The target is a YbhB/YbcL family Raf kinase inhibitor-like protein from the Microgenomates group.

Target sequence: MEIVSPAFDERQYIPDKYTCEGEDINPPLFFIGVPKEAESLALIVDDPDSVTSQGGWTHWLIWNIKPSVEKIEENSLPNGAVQGKTDFGFNHWGGPCPPKGITHHYRFMLFALKDLIHLPEGADKMSLTEALNDLVLDQAELVGLYARKS

Starting binder sequence: MSVEDEFERILRERYPNVSEEKIEDLKEWAALRKKNYAPLWEAQGITSSEAIARALLEMLERQFGGEFNV

Every structure and binding change described here comes from a model's prediction for that variant, not from measurement.

## Round 1: Q63L

Swapping Q63L on the binder's third helix sends computed binding sharply down. Glutamine rests against the target's W57, whereas with leucine the model cannot place the binder reliably. Leucine often suits an aromatic neighbor, so this spot may need glutamine's shape or polar amide, though no dependable contacts are available to confirm that.

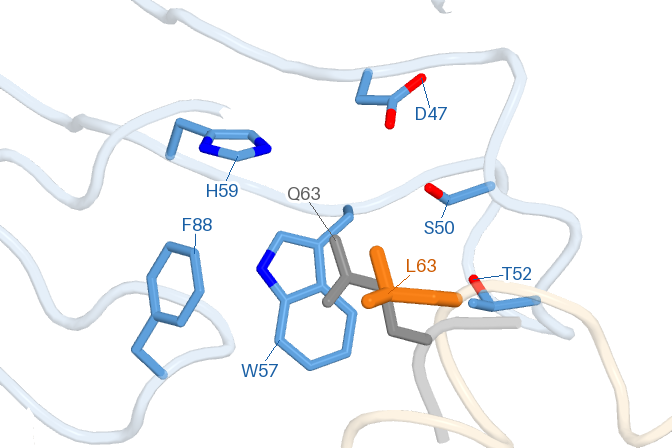
Q63L near target S50, W57 and H59, with the old side chain gray, the new one orange and target residues blue. Here and below, any dashes link polar atoms that lie close in one sampled model; the text goes by what most predictions agree on, which may be fewer bonds.

## Round 2: E28S, R33Y, Q63L, F64M

Together, E28S, R33Y, Q63L and F64M are computed to be unfavorable, and the binding position is uncertain. In the starting design, E28 on helix 2 forms salt bridges with target K100 and R148, while F64 on helix 3 lies against target P98, P99 and H104. Losing that charge and that ring may hurt, but the earlier Q63L is also present.

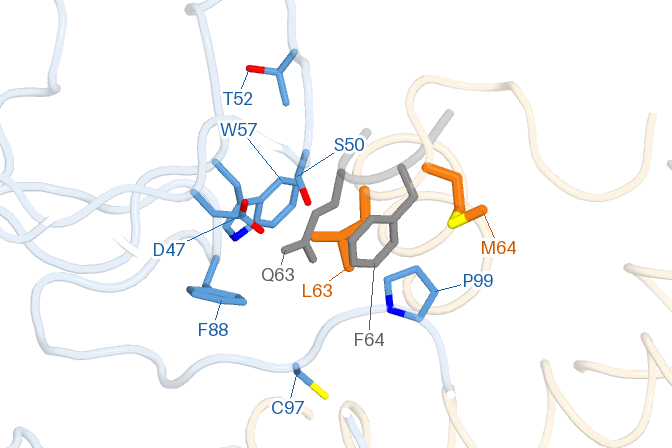
Q63L and F64M among target W57, F88, C97 and P99.

## Round 3: L32F, R33I, M59A, R62H

Predicted binding is greatly reduced by L32F, R33I, M59A and R62H. Originally, binder L32 and R33 both touch target C97, and M59 and R62 both touch target W57. The swaps reshape both helices' contact surfaces at once and yield no trustworthy complex, so none can be singled out.

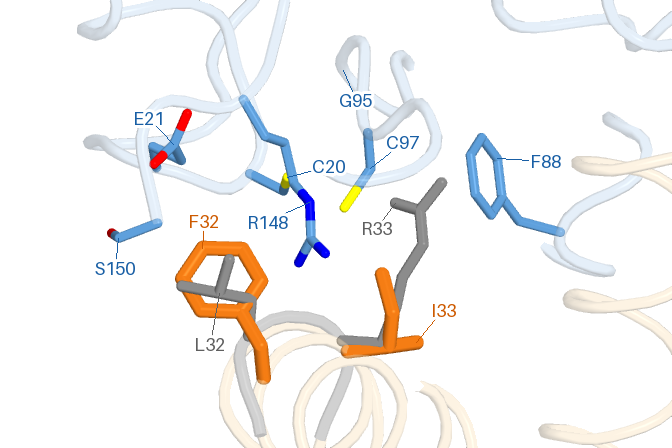
L32F and R33I beside target C20, F88, C97 and R148.

## Round 4: L40N, Q63R

The calculation strongly disfavors L40N with Q63R. Binder L40, on helix 2, starts against target F90, and Q63 against target W57. The pair puts a polar group by one ring and a longer, charged side chain by the other. Either could be a poor fit, but the variant's placement is too doubtful to tell.

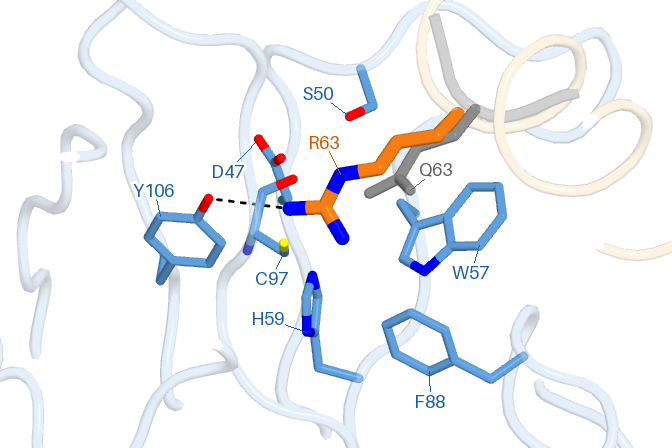
Q63R with target D47, W57, H59 and Y106.

## Round 5: D25R, E28K, M59L, F64L

With D25R, E28K, M59L and F64L, computed binding falls steeply and no clear docking emerges. The binder's acidic D25 sits by target K100, and E28 pairs with K100 and R148. Making both positive would plausibly turn attraction into repulsion, although the two leucines may contribute as well.

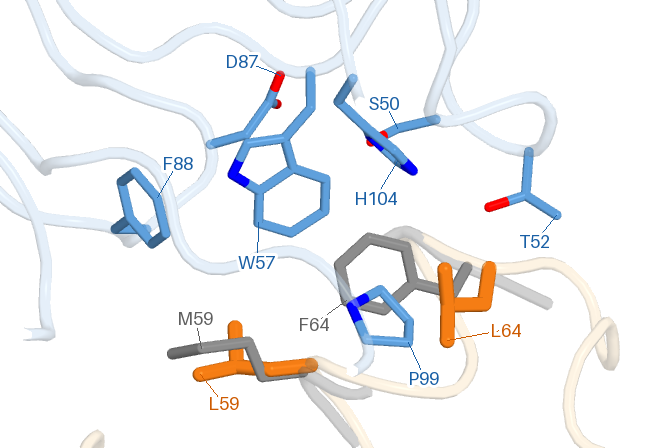
F64L and M59L, overlaid on the earlier design's pose, near target W57, F88, P99 and H104.

## Round 6: R33M, E61Y

R33M with E61Y leaves predicted binding essentially unchanged. Methionine touches target F88 and C97 just as arginine does, suggesting that position 33 serves mainly through its long nonpolar stem. Binder E61 only grazes target T52, and tyrosine finds no lasting partner. Binder R62 loses its hydrogen bond to the target's D87 backbone. Neither swap is kept.

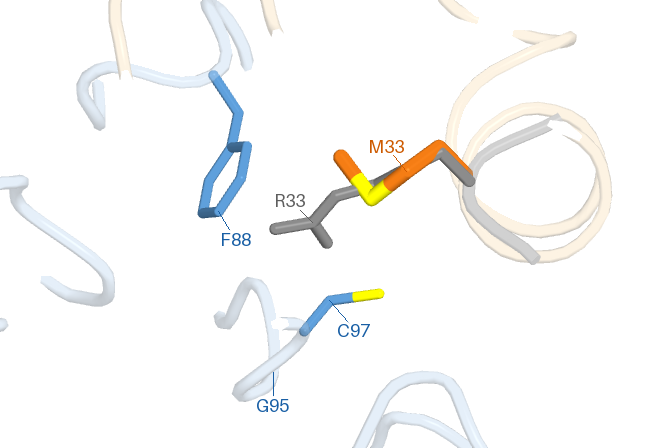
R33M next to target F88, G95 and C97.

## Round 7: N36E

On helix 2, N36E is computed to be roughly neutral. Asparagine touches target D24; the longer glutamate also reaches target C20, but brings a negative charge close to the acidic D24. Binder M59 also slips off target W57. Gains and costs may cancel, and the starting design remains the running best.

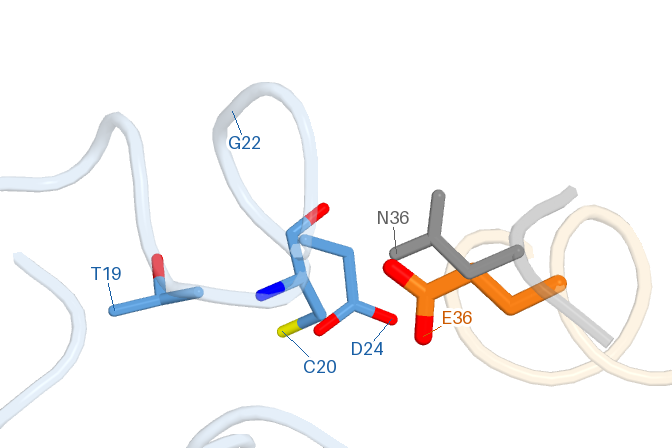
N36E facing target C20 and D24.

## Round 8: L32Q, R33E, L40Y, R62H

The set L32Q, R33E, L40Y and R62H is heavily disfavored by the calculation, which settles on no reliable arrangement. It replaces binder leucines that cover target C20, C97 and F90, and reverses the charge beside target F88. Histidine may also be too short to copy binder R62's bond to the target's D87 backbone.

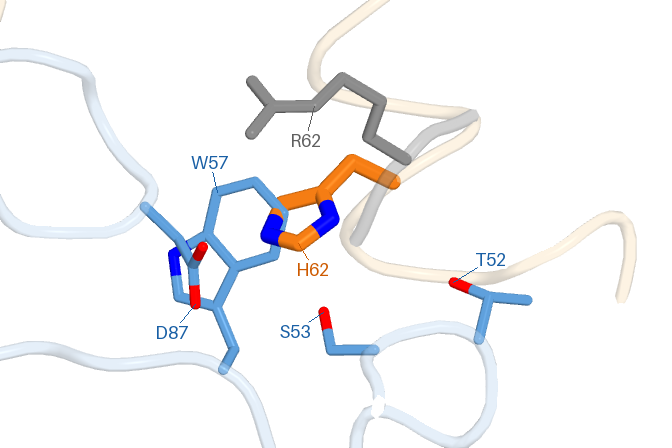
R62H, overlaid on the earlier design's pose, with target T52, W57 and D87.

## Round 9: N36S

Computed binding goes up substantially with N36S. Where asparagine merely touches target D24, serine hydrogen-bonds to it. A small, neutral hydroxyl probably suits this carboxylate better than either the bulkier amide or round 7's like charge.

Other contacts shift too: binder L32 trades target C97 for E21, L40 reaches target G89, F64 reaches target S50, and R62 loses its bond to target D87. The gain may therefore partly reflect how the whole binder settles. This variant becomes the running best.

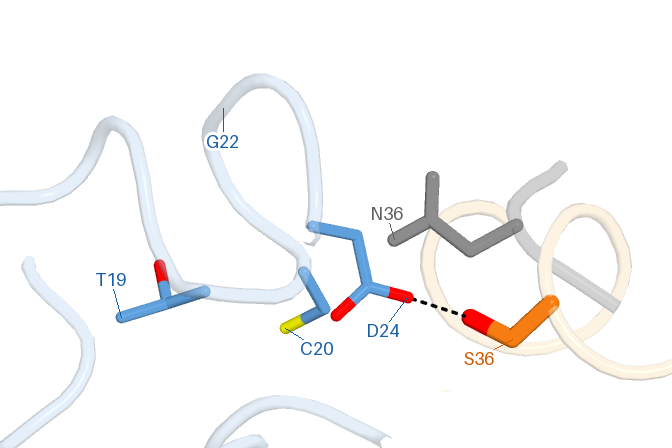
N36S facing target C20, G22 and D24.

## Round 10: Y37Q, M59L

Adding Y37Q on helix 2 and M59L on helix 3 improves predicted binding. Glutamine keeps tyrosine's contacts with target F88 and F90 and adds a hydrogen bond to the F88 backbone, which its flexible amide is well suited to make. Leucine preserves methionine's nonpolar contact with target W57 and F88.

Binder R62 regains its bond to target D87, while R33 leaves target C97 and S36 loses its bond to target D24, so that serine bond appears dispensable here. Both swaps carry forward, with their separate shares unknown.

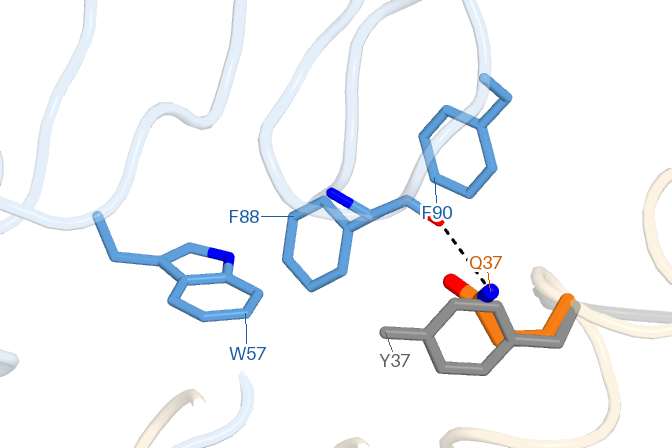
Y37Q beside target W57, F88 and F90.

## Round 11: L11Y, R14K, L32H, R33M

The calculation favors the combination of L11Y, R14K, L32H and R33M. Positions 11 and 14, on helix 1, have no persistent target contact before or after. At 32, leucine only leans on target C20, C97 and R148; histidine touches C20, E21 and C97 and hydrogen-bonds to the backbones of target C20 and S150. Binder M33 gives up arginine's bond to the target's G95 backbone but covers F88 and C97.

Elsewhere, binder E28 meets target S150, and F68 and V70 in the tail loop meet target P99 and V51, while W29 lets go of target C97. Histidine's ability to both pack and hydrogen-bond is an appealing explanation, though it is not tested alone. All four swaps join the running best.

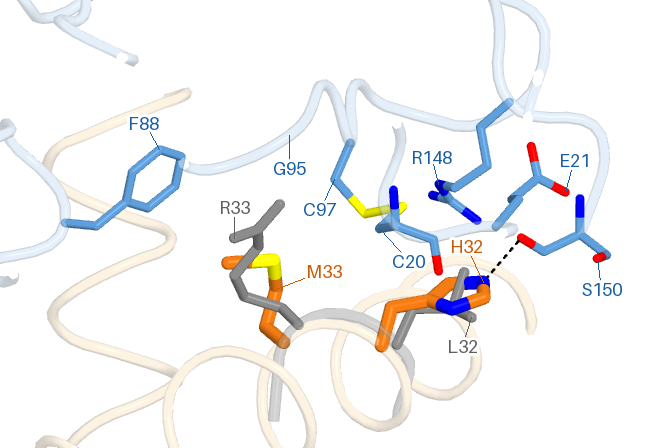
L32H and R33M among target C20, E21, F88, C97 and S150.

## Round 12: H32Y, M33S, Q37Y, R62L

H32Y, M33S, Q37Y and R62L together cut predicted binding severely, leaving the binder without a dependable placement. In the running best, H32, Q37 and R62 all hydrogen-bond to the target's backbone. Such bonds demand precise reach and direction, which the replacements probably lack, and serine offers little of methionine's nonpolar surface.

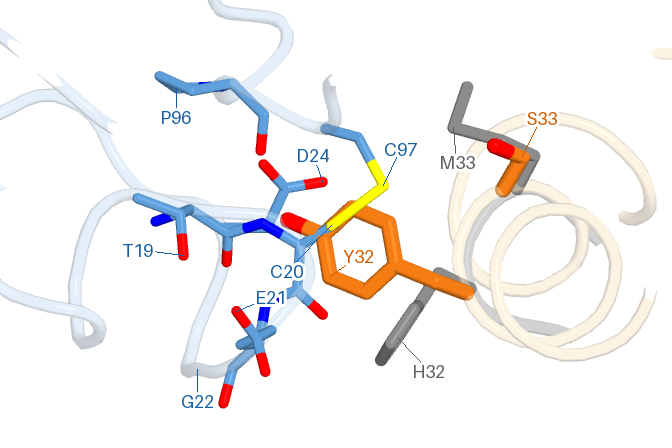
H32Y and M33S, overlaid on the earlier design's pose, near target C20, E21 and C97.

## Round 13: Q37G

Q37G on its own is computed to be unfavorable. Glycine loses both the hydrogen bond to the target's F88 backbone and the contact with F90. Other contacts rearrange, with binder H32 bonding to target E21 in place of S150 and E28 pairing with target R148. The glutamine side chain seems to earn its place, although glycine may also loosen the helix.

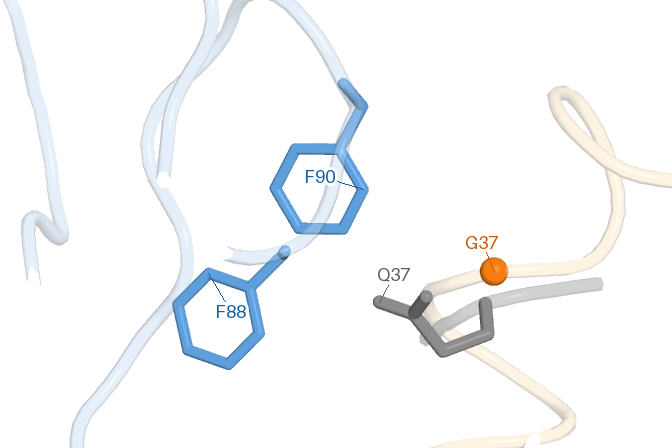
Q37G opposite target F88 and F90.

## Round 14: L59A, E61Y

Computed binding drops a long way with L59A and E61Y. Leucine sits against target W57, which alanine hardly reaches, while position 61 only brushes target T52 either way. Binder Q37 also shifts its packing from target F90 to F88. Since E61Y is part of a neutral pair in round 6, lost nonpolar bulk at 59 is the likelier cause.

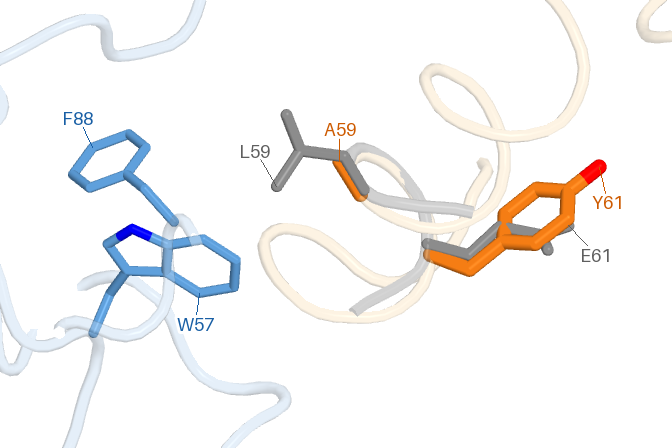
L59A and E61Y with target W57 and F88.

## Round 15: Q37W, R62I

Pairing Q37W with R62I is computed to be highly unfavorable. The original binder residues hydrogen-bond to neighboring backbone positions, target F88 and D87. Tryptophan is far bulkier than glutamine, and isoleucine's side chain cannot hydrogen-bond, so both links may fail. The predicted complex is too uncertain to check this.

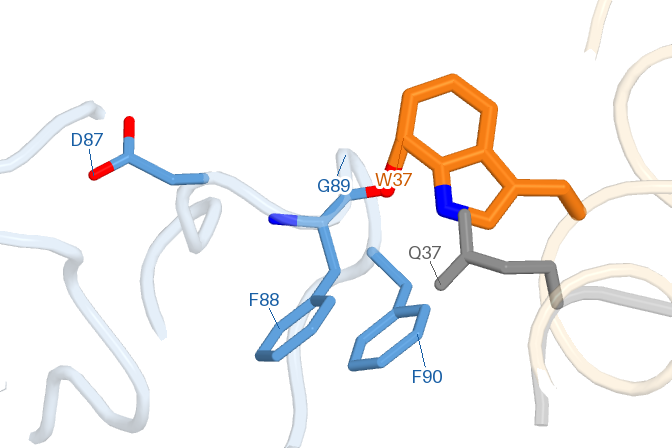
Q37W along target D87, F88, G89 and F90.

## Round 16: L40R, R62I, F68Y, N69S

Predicted binding is much reduced by L40R, R62I, F68Y and N69S. Binder I62 still touches target W57 but loses arginine's hydrogen bonds to target T52 and D87. R40 adds a bond to the target's F88 backbone and contacts F90, which binder Q37 leaves.

In the tail, Y68 stays on target P99, S69 loses a faint contact with target I102, and V70 releases target V51 and H104. Every variant replacing R62 fares badly, which points to that residue, though each carries other swaps.

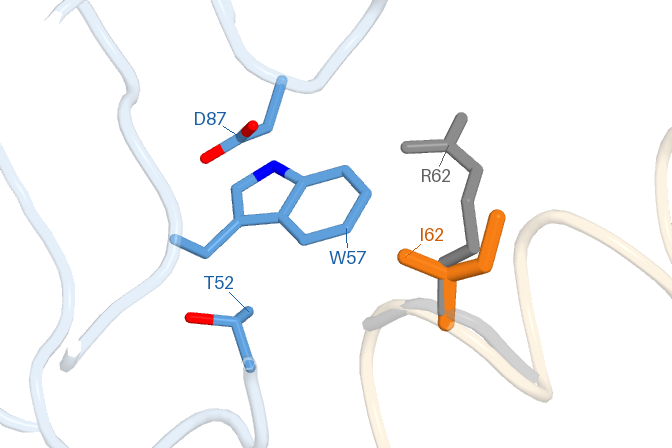
R62I beside target T52, W57 and D87.

## Round 17: L40P, E42A, Q44L, V70Q

L40P, E42A, Q44L and V70Q are strongly disfavored as a group by the calculation. Binder position 40 moves from target G89 to F90, and Q37 loses its bond to the target's F88 backbone. Positions 42 and 44 stay out of contact, while Q70 keeps valine's contacts with target V51 and H104. Proline, which breaks a helix's backbone hydrogen bonding, is a reasonable suspect for disturbing nearby Q37.

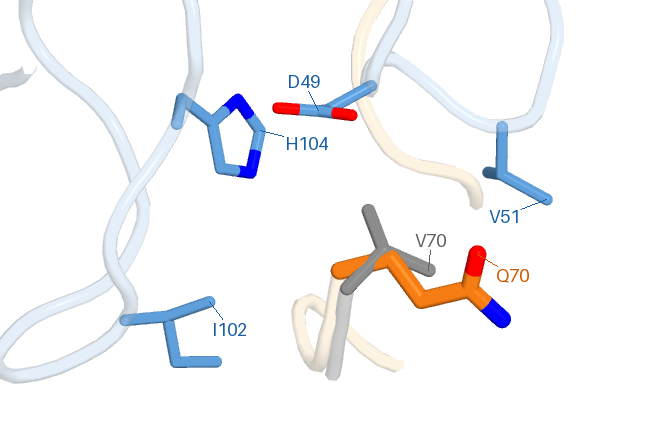
V70Q near target V51, I102 and H104.

## Round 18: F68I

The tail swap F68I lowers computed binding. Phenylalanine lies against target P99, but isoleucine holds no stable contact, and binder V70 detaches from target V51 and H104. Aromatic rings stack well on proline, so F68 may help seat the tail. A ring is no guarantee, however: in round 16, tyrosine keeps P99 and V70 still comes away.

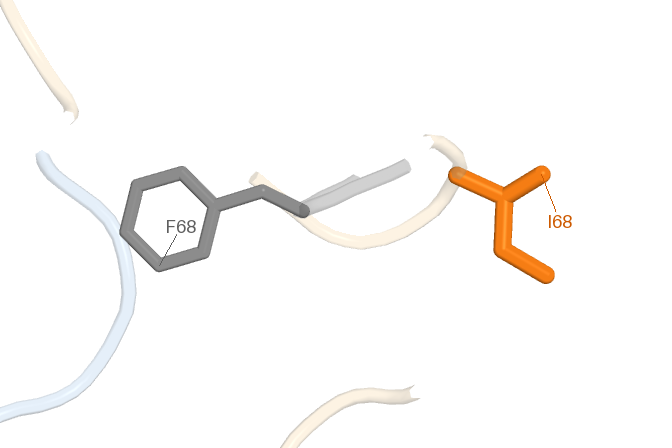
F68I, with the old binder overlaid on the new pose and no target residue near enough to draw.

## Round 19: V70Q

Tried alone, V70Q makes no appreciable difference to predicted binding. Glutamine loses valine's contact with target V51 but keeps the hydrogen bond to target H104. That bond uses the binder's backbone, which may explain the tolerance, and the result suggests that round 17's loss comes from its other swaps. The running best keeps valine.

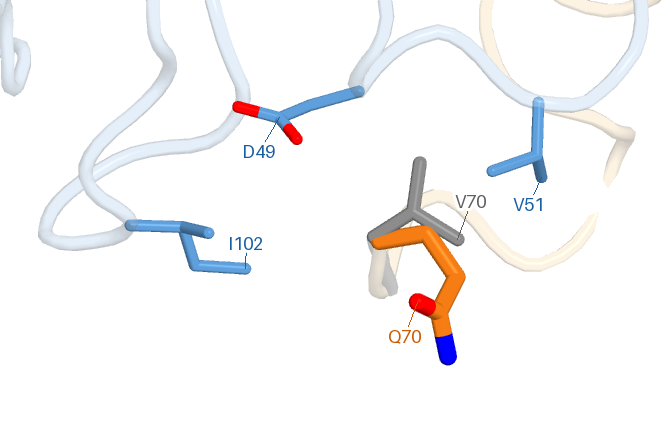
V70Q near target D49, V51 and I102.

## What this target wants

The overall best is the round 11 design, carrying L11Y, R14K, L32H, R33M, N36S, Y37Q and M59L. Its predicted binding is greatly improved over the start, and its interface is modelled with confidence.

Final binder sequence: MSVEDEFERIYREKYPNVSEEKIEDLKEWAAHMKKSQAPLWEAQGITSSEAIARALLELLERQFGGEFNV

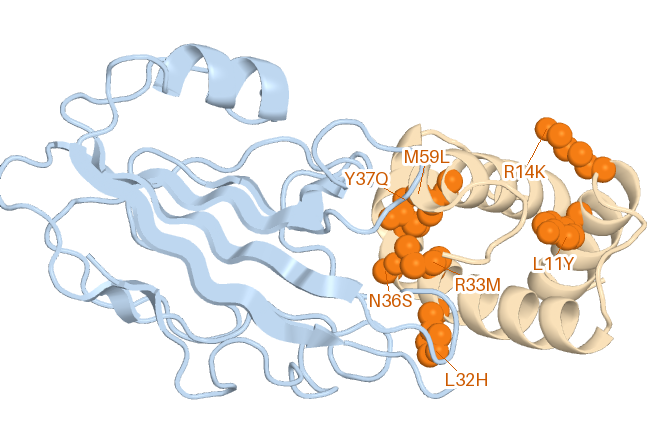
The final complex, with the target pale blue, the binder pale orange and side chains that differ from the start as orange spheres.

The predictions favor a binder that combines nonpolar packing with hydrogen bonds to the backbone of the target's loops. On helix 2, that means histidine at 32 for target C20 and S150, a long side chain such as methionine at 33 for F88 and C97, and glutamine at 37 for F88 and F90. A small, neutral serine at 36 gives the clearest gain from a single swap. Acidic residues at 25 and 28 complement target K100 and R148, and leucine at 40 rests on target G89.

On helix 3, the favored design surrounds target W57 with a sizeable nonpolar residue at 59, arginine at 62 and glutamine at 63, with R62 also bonding to target T52 and D87. Phenylalanines at 64 and in the tail at 68 cover the target's P98 and P99 patch, while position 70 accepts valine or glutamine.

Single swaps argue against leucine at 63, glycine at 37 and isoleucine at 68. With less certainty, because the evidence comes from combinations, the predictions also disfavor positive charges at 25 and 28, proline at 40, alanine at 59 and replacing R62.